The target was the helicase ATP-binding domain of transcript termination protein OPG145 from Variola virus.

Target sequence: MIKLKRPLYITLHLACGFGKTITTCYLMATHGRKTVICVPNKMLIHQWKTQVEAVGLEHKISIDGVSSLLKELKTQSPDVLIVVSRHLTNDAFCKYINKHYDLFILDESHTYNLMNNTAVTRFLAYYPPMMCYFLTATPRPSNRIYCNSIINIAKLS

Starting nanobody (numbered sequentially along the chain): QVQLVESGGGSVQAGGSLRLSCAASGVSISNLGLGWFRQAPGKQREFVAAIRKNGDRTYYADSVKGRFTITRDNAKNTMYLQMDSLKPEDTAVYYCNAADTRNPEYIEFYWGQGTQVTVSS

Modelled complex:
Amino acid sequence: MIKLKRPLYITLHLACGFGKTITTCYLMATHGRKTVICVPNKMLIHQWKTQVEAVGLEHKISIDGVSSLLKELKTQSPDVLIVVSRHLTNDAFCKYINKHYDLFILDESHTYNLMNNTAVTRFLAYYPPMMCYFLTATPRPSNRIYCNSIINIAKLS
Amino acid sequence: QVQLVESGGGSVQAGGSLRLSCAASGVSISNLGLGWFRQAPGKQREFVAAIRKNGDRTYYADSVKGRFTITRDNAKNTMYLQMDSLKPEDTAVYYCNAADTRNPEYIEFYWGQGTQVTVSS
């Protein structure tokens, strides 16, 4: 394994009128990076699924369990995985993500205190992605220790 | 100074065609992600099409798939949106966008000022 450069961790402060999900999907499409979108609960999955489909990105979802999903993923890796954060307790799943995906996106990042030992913090520590975006309108100060920069999306000029 | 300038908008009857251009200056588009968005009166802005920063892979909203084609010409520093089989619901202000991620610690969007497309029945 060639050791990678230090991960690039960015907080995206998405308070503009452009919309968090459409902006993120546009970045995923134009960048072409294989991406994991991590949400804190199942209620947010539908919103992301709808927008990812609307842009035409291939995706799979970790709603009902990781074991059957991992079997599917061995035959193909979609453009986007949408995962619930609690599923990052599965070590085989985290290894798969680390091997096949470059960008990890933490939606609603303010709902996590990244100083705490959680499934997300263990994933970031043991399986650091090449790039990580923390999406939030209200950045938590304690989470800044994980970020290289904070980017505010500019209004339409 | 980076600028994007749209052209090619106008009025056309349903079933007709228009070609939008987005000419860039102050930056080379060859390493940028590019896209088109539109906004109709009283509606939220919506995604129309995108093209990957390092290749020819393209993405389209379902409402325009098969009718619209996004292309880029890096030599002319310009991207295009070919719009065929136009419908009245395609009426909107169309905006081009370039997504600049050349600095790994920085994401910037550059926007055009918009061009009006009106499709009459």

All structures and effects described here came from computational prediction, not measurement, and may not reflect real binding.

## Design 1: R52S and E105Y

The starting nanobody served as the first template and received R52S in CDR2 and E105Y in CDR3. Arg52 had packed against target Gly32, and the backbone of Glu105 had hydrogen-bonded to target Ser149. According to the structural model, the pair greatly decreased binding.

The complex could not be placed reliably, so the new contacts were unknown. Shortening Arg52 may have removed useful packing, or the aromatic ring at 105 may have disturbed the backbone hydrogen bond. Both mutations were discarded.

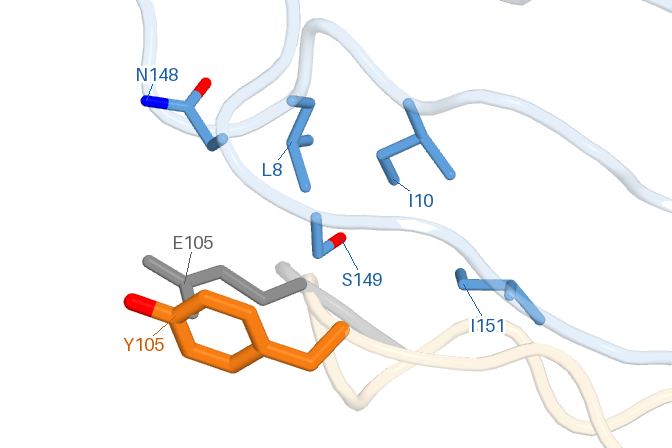
E105Y near target Asn148, Ser149 and Ile151, with the old side chain in gray, the new one in orange and target residues in blue. In every panel, a dashed line is a polar contact in that particular model; some don't hold up in repeat predictions, and the text doesn't count them.

## Design 2: A98R and P104F

A98R and P104F both lay in CDR3, where Ala98 had grazed target Tyr26 and Pro104 had rested against target Leu8. Once they were introduced, the nanobody became a much weaker binder in the prediction.

No dependable binding geometry emerged. Arginine may have been too large for the space beside Tyr26, and replacing proline may also have changed the shape of the loop. The template was kept.

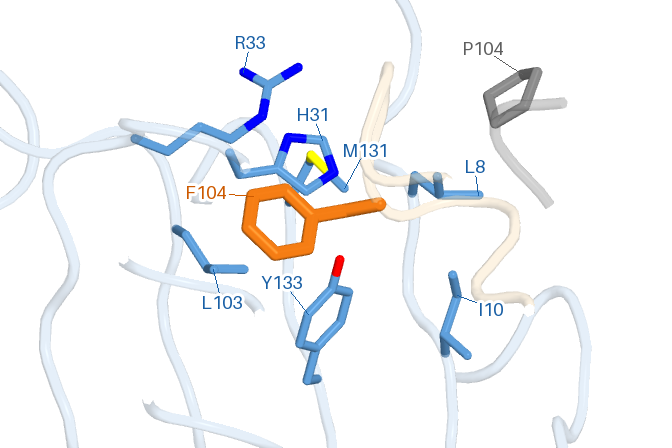
P104F overlaid on the template's pose, with target Leu8, Ile10, Met131 and Tyr133.

## Design 3: A99N and P104K

This design combined A99N and P104K in CDR3. Ala99 had made only faint contact with target Tyr26, Leu27 and Thr30, while Pro104 had packed on target Leu8. The predicted affinity conferred by the pair exceeded that of the template.

Asn99 hydrogen-bonded to target Tyr26, Thr30 and His31, made a backbone hydrogen bond to His31, and packed on Leu27. Lys104 lay against target Pro7. In CDR2, Arg57 and Tyr59 gained hydrogen bonds to the backbones of target Gly56 and Ala29, respectively, and Tyr59 also packed on Val55.

A compact amide that both donates and accepts hydrogen bonds plausibly suited the polar groups on this target helix, although its effect was not separated from that of P104K. The design became the template, carrying both mutations forward.

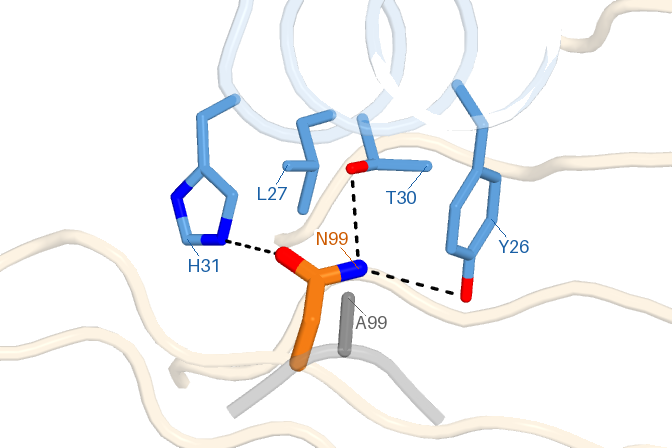
A99N with target Tyr26, Leu27, Thr30 and His31.

## Design 4: K104R and Y106F

Two conservative CDR3 mutations, K104R and Y106F, were combined. Lys104 had packed on target Pro7, and Tyr106 had only brushed target Ile151. The computed verdict on the pair was neutral.

Arg104 came close to the like charge of target Arg6, and Phe106 lightly touched Leu8 and Ile151. Binder Arg45 lost its packing on target Phe18, and binder Arg57 lost its hydrogen bond to Gly56. These changes apparently cost little overall, perhaps because they lay at the margins of the interface. The template was unchanged.

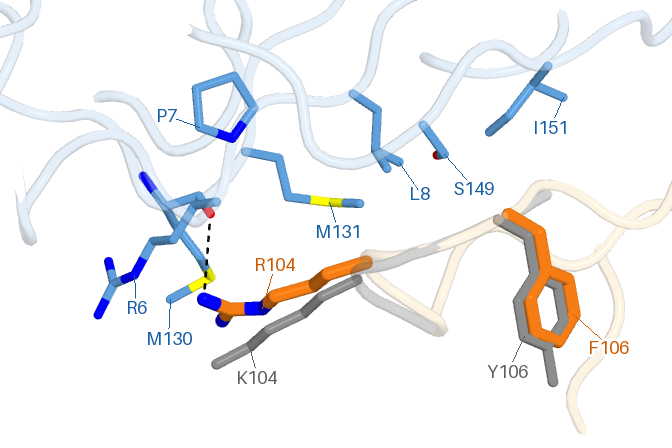
K104R and Y106F with target Arg6, Pro7, Leu8 and Ile151.

## Design 5: K104R and I107A

K104R was next paired with I107A. Lys104 had contacted target Pro7, and Ile107 had packed against Ile10, Tyr133 and Ile151 on the target's strands. Following these mutations, predicted binding was reduced.

Arg104 merely skimmed target Leu8, Met130 and Met131, and Ala107 scarcely reached Ile10 and Ile153. Binder Arg45 no longer packed on target Leu156, and the bond from Arg57 to Gly56 was again absent. Because K104R had been tolerated in design 4, the likelier cause was that a methyl group could not cover the hydrophobic patch that isoleucine had filled. Neither mutation was retained.

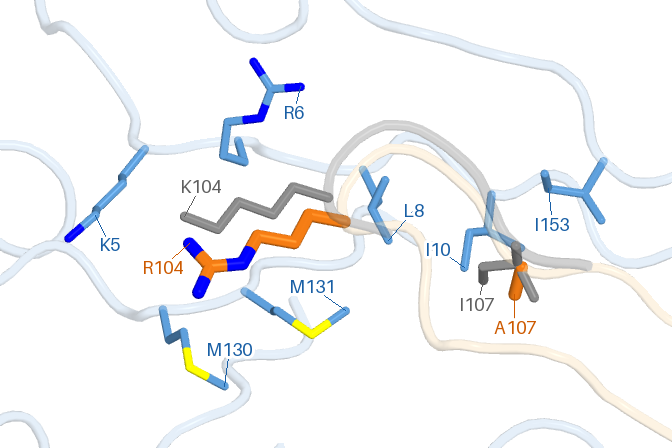
K104R and I107A with target Leu8, Ile10, Met130, Met131 and Ile153.

## Design 6: Y59V and Y106L

Y59V in CDR2 was combined with Y106L in CDR3. Tyr59 had hydrogen-bonded to the backbone of target Ala29 and packed on Ala29 and Val55, whereas Tyr106 had grazed target Ile151. According to the model, these mutations sharply decreased binding.

Val59 kept only the Val55 contact, Leu106 lightly touched target Leu8 and Ile151, and binder Lys104 came away from Pro7. Valine lacks the reach and hydroxyl of tyrosine, which accounted for the missing Ala29 contacts, but those contacts alone did not establish why the loss was so large. The template was kept.

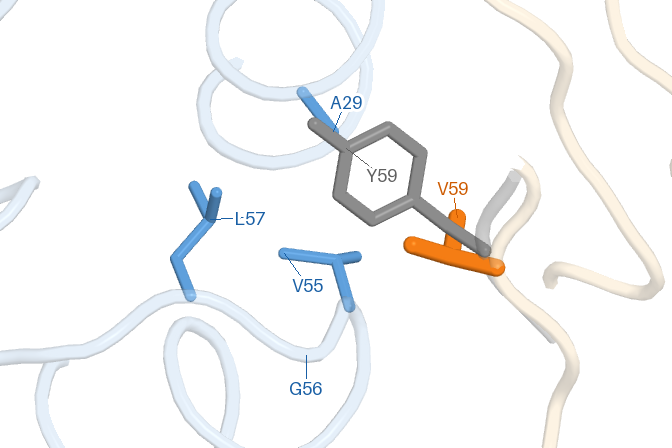
Y59V with target Ala29, Val55, Gly56 and Leu57.

## Design 7: G33D and G35L

G33D and G35L replaced two CDR1 glycines. Gly33 had lain in light contact with target Tyr26, Thr30 and His31, and the backbone of Gly35 had hydrogen-bonded to Tyr26. With both in place, the nanobody was predicted to be a far weaker binder.

The model found no trustworthy arrangement of the two proteins. Glycine lets a backbone approach its partner closely, so either added side chain could have crowded the target helix. Both mutations were dropped.

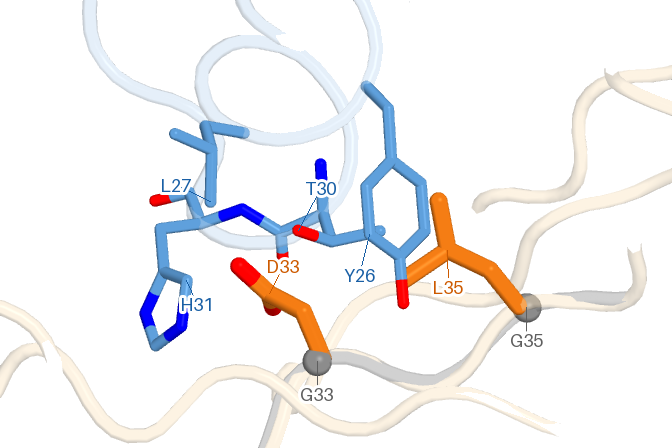
G33D and G35L overlaid on the template's pose, with target Tyr26, Leu27, Thr30 and His31.

## Design 8: G33T and K53M

G33T in CDR1 was paired with K53M in CDR2. Gly33 had skirted target Tyr26, Thr30 and His31, and Lys53 had shared a backbone-to-backbone hydrogen bond with Thr30. The expected affinity of this design trailed far behind that of the template.

Its binding mode was too uncertain to assign contacts. Methionine could in principle have kept the backbone bond, so crowding by the branched threonine was the more plausible explanation, though it was not tested alone. The template remained in place.

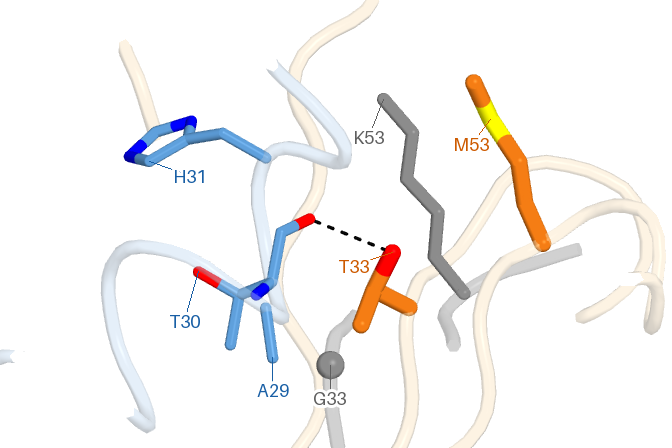
G33T and K53M with target Ala29, Thr30 and His31.

## Design 9: N99M and I107Y

N99M and I107Y altered two well-engaged CDR3 residues. Asn99 had hydrogen-bonded to target Tyr26, Thr30 and His31 and packed on Leu27, while Ile107 had packed on target Ile10, Tyr133 and Ile151. The prediction for this pair was a large loss of binding.

No reliable complex was obtained. Methionine could not have reproduced the hydrogen bonds of the amide, and tyrosine may have been too bulky for the patch occupied by isoleucine. Neither was carried forward.

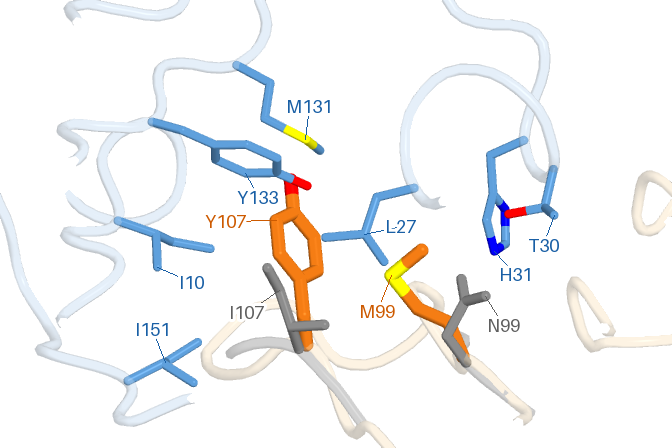
N99M and I107Y overlaid on the template's pose, with target Ile10, Thr30, His31, Tyr133 and Ile151.

## Design 10: K53W and Y106K

K53W in CDR2 was combined with Y106K in CDR3. Lys53 had engaged target Thr30 through a backbone-to-backbone hydrogen bond, and Tyr106 had made marginal contact with target Ile151. Following these mutations, modelled binding was enhanced.

Trp53 preserved the backbone bond and added packing against target His31. Lys106 only brushed target Ile10 and Ser149, and binder Lys104 left Pro7. The broad indole ring probably suited the neighbouring histidine, and a flexible, charged residue may have suited the loosely engaged position 106. Their contributions could not be separated. This design became the template, with both mutations retained.

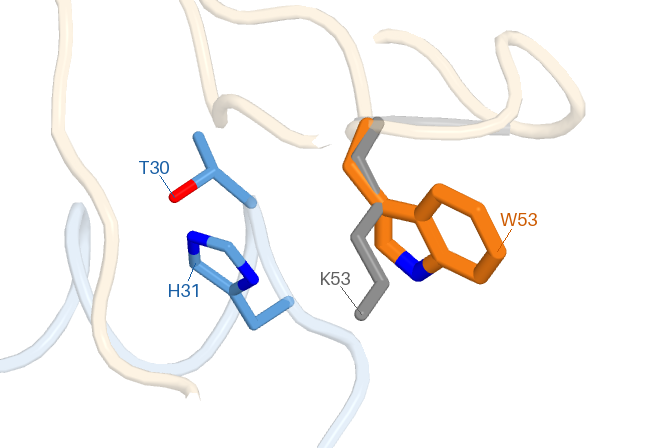
K53W with target Thr30 and His31.

## Design 11: L32I and R52G

This design carried L32I in CDR1 and R52G in CDR2. Leu32 had grazed target His31, and Arg52 had packed on target Thr30 and Gly32. According to the structural model, the pair decreased binding.

Ile32 made no consistent contact with the target, and Gly52 only just reached Thr30. The long arginine side chain had probably supplied useful packing at the end of the target helix, in keeping with design 1, although L32I may also have contributed. The template was kept.

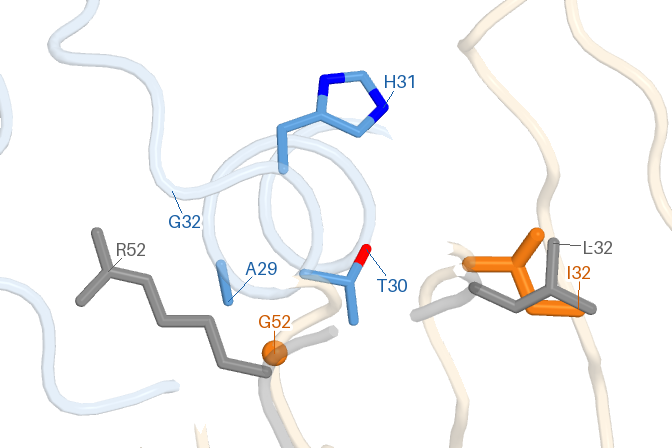
L32I and R52G with target Ala29, Thr30, His31 and Gly32.

## Design 12: N99Y and F109L

N99Y and F109L were both in CDR3. Asn99 had formed hydrogen bonds with target Tyr26, Thr30 and His31, and Phe109 had packed against target Thr23, Tyr26, Leu27 and Ile153. Once they were introduced, the nanobody was expected to bind much more weakly.

Its position on the target could not be resolved with confidence. Tyrosine was probably too large for the site of the amide, and leucine may have underfilled the space between the target's helix and strand. Both were discarded.

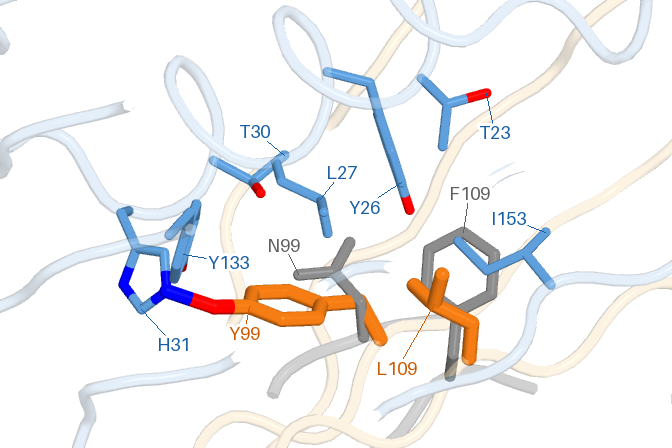
N99Y and F109L with target Thr23, Tyr26, Leu27, Thr30, His31 and Ile153.

## Design 13: G33L and R52P

G33L in CDR1 was paired with R52P in CDR2. In this template, the backbone of Gly33 had hydrogen-bonded to target His31, and Arg52 had packed on target Thr30 and Gly32. The computed affinity fell far short of the template's.

The prediction yielded no credible docking geometry. As in designs 7 and 8, a side chain at 33 may have obstructed close approach, while proline would have shortened residue 52 and constrained the CDR2 backbone. The template was unchanged.

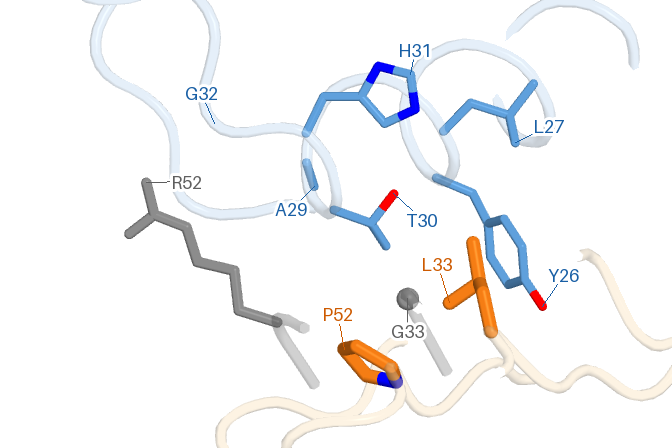
G33L and R52P with target Tyr26, Thr30, His31 and Gly32.

## Design 14: W53R and N99D

W53R in CDR2 and N99D in CDR3 changed two residues adjoining target His31. Trp53 had packed on it and shared a backbone bond with Thr30, and Asn99 had hydrogen-bonded to Tyr26, Thr30 and His31. The modelled verdict was a large loss.

Arg53 nevertheless kept both contacts and added a hydrogen bond to His31, while Asp99 retained the hydrogen-bond partners of asparagine and packed on Tyr26 and Leu27. Binder Thr101 gained a hydrogen bond to His31 and binder Phe109 reached target Leu156, although Gly33 lost its bond to His31.

These contacts did not explain the result. One possibility was the cost of removing water from charged groups at a site that neutral residues had occupied. Neither mutation was kept.

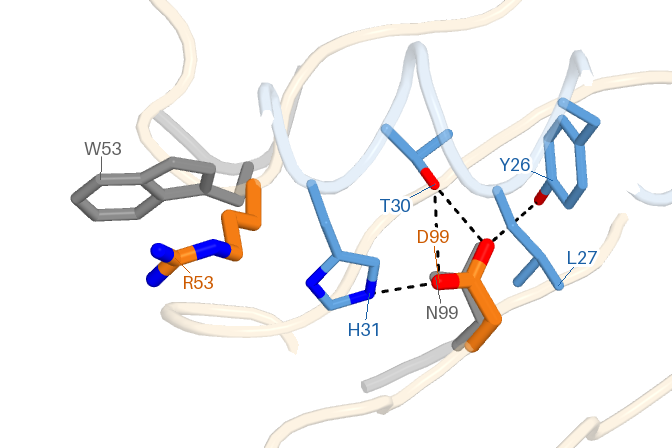
W53R and N99D with target Tyr26, Leu27, Thr30 and His31.

## Design 15: R57T and Y59G

R57T and Y59G shortened two CDR2 side chains. Arg57 had formed a salt bridge with target Asp79, and Tyr59 had hydrogen-bonded to the backbone of target Ala29 and packed on Ala29, Val55 and Leu57. Following these mutations, predicted binding was essentially unaltered.

Thr57 had no persistent target contact, Gly59 grazed Val55, and binder Arg52 gained packing on target His31. The salt bridge and the tyrosine contacts therefore appeared dispensable in this setting, which argued against attributing the loss in design 6 simply to the removal of Tyr59. The template was retained.

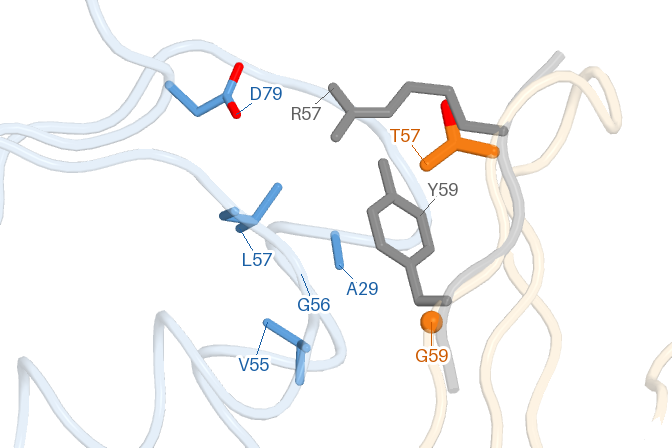
R57T and Y59G with target Ala29, Val55, Leu57 and Asp79.

## Final design and predicted preferences of the target

Design 10 was the best overall, differing from the start by K53W, A99N, P104K and Y106K. It was predicted to bind far better than the starting nanobody, and its interface was modelled with moderate confidence.

Final sequence: QVQLVESGGGSVQAGGSLRLSCAASGVSISNLGLGWFRQAPGKQREFVAAIRWNGDRTYYADSVKGRFTITRDNAKNTMYLQMDSLKPEDTAVYYCNANDTRNKEKIEFYWGQGTQVTVSS

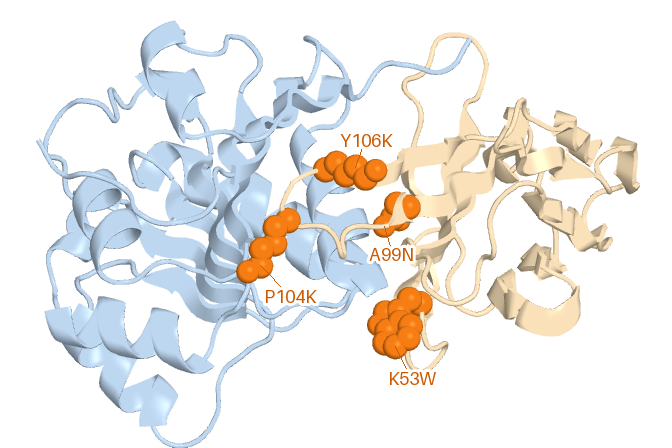
The final complex, with the target in pale blue, the binder in pale orange and the side chains that differ from the start as orange spheres.

The predictions favored a close fit around target Tyr26, Leu27, Thr30 and His31. Binder Phe37, Phe47, Ala50 and Asn97 packed on Tyr26, and glycines at 33 and 35 offered backbone hydrogen bonds to His31 and Tyr26. A small, neutral amide at 99 was preferred, together with a long side chain at 52 and tryptophan at 53 against the end of the helix.

The hydrophobic surface alongside was best served by isoleucine at 107, which finally packed on target Ile10, Leu12 and Tyr133, and by phenylalanine at 109, between Leu27 and Ile153. Binder Thr101 and Glu105 added hydrogen bonds to target Arg33 and Ser149. Positions 104 and 106 accepted lysine and tolerated some variation, and the side chains at 57 and 59 appeared optional.

Because mutations were always tested in pairs, individual preferences remained inferences. With that caveat, the predictions disfavored adding side chains at 33 or 35, placing bulk or negative charge at 99, shortening 52 or 109, and making 107 much smaller or larger. Extra hydrogen bonds involving charged residues near target His31 did not in themselves bring stronger predicted binding.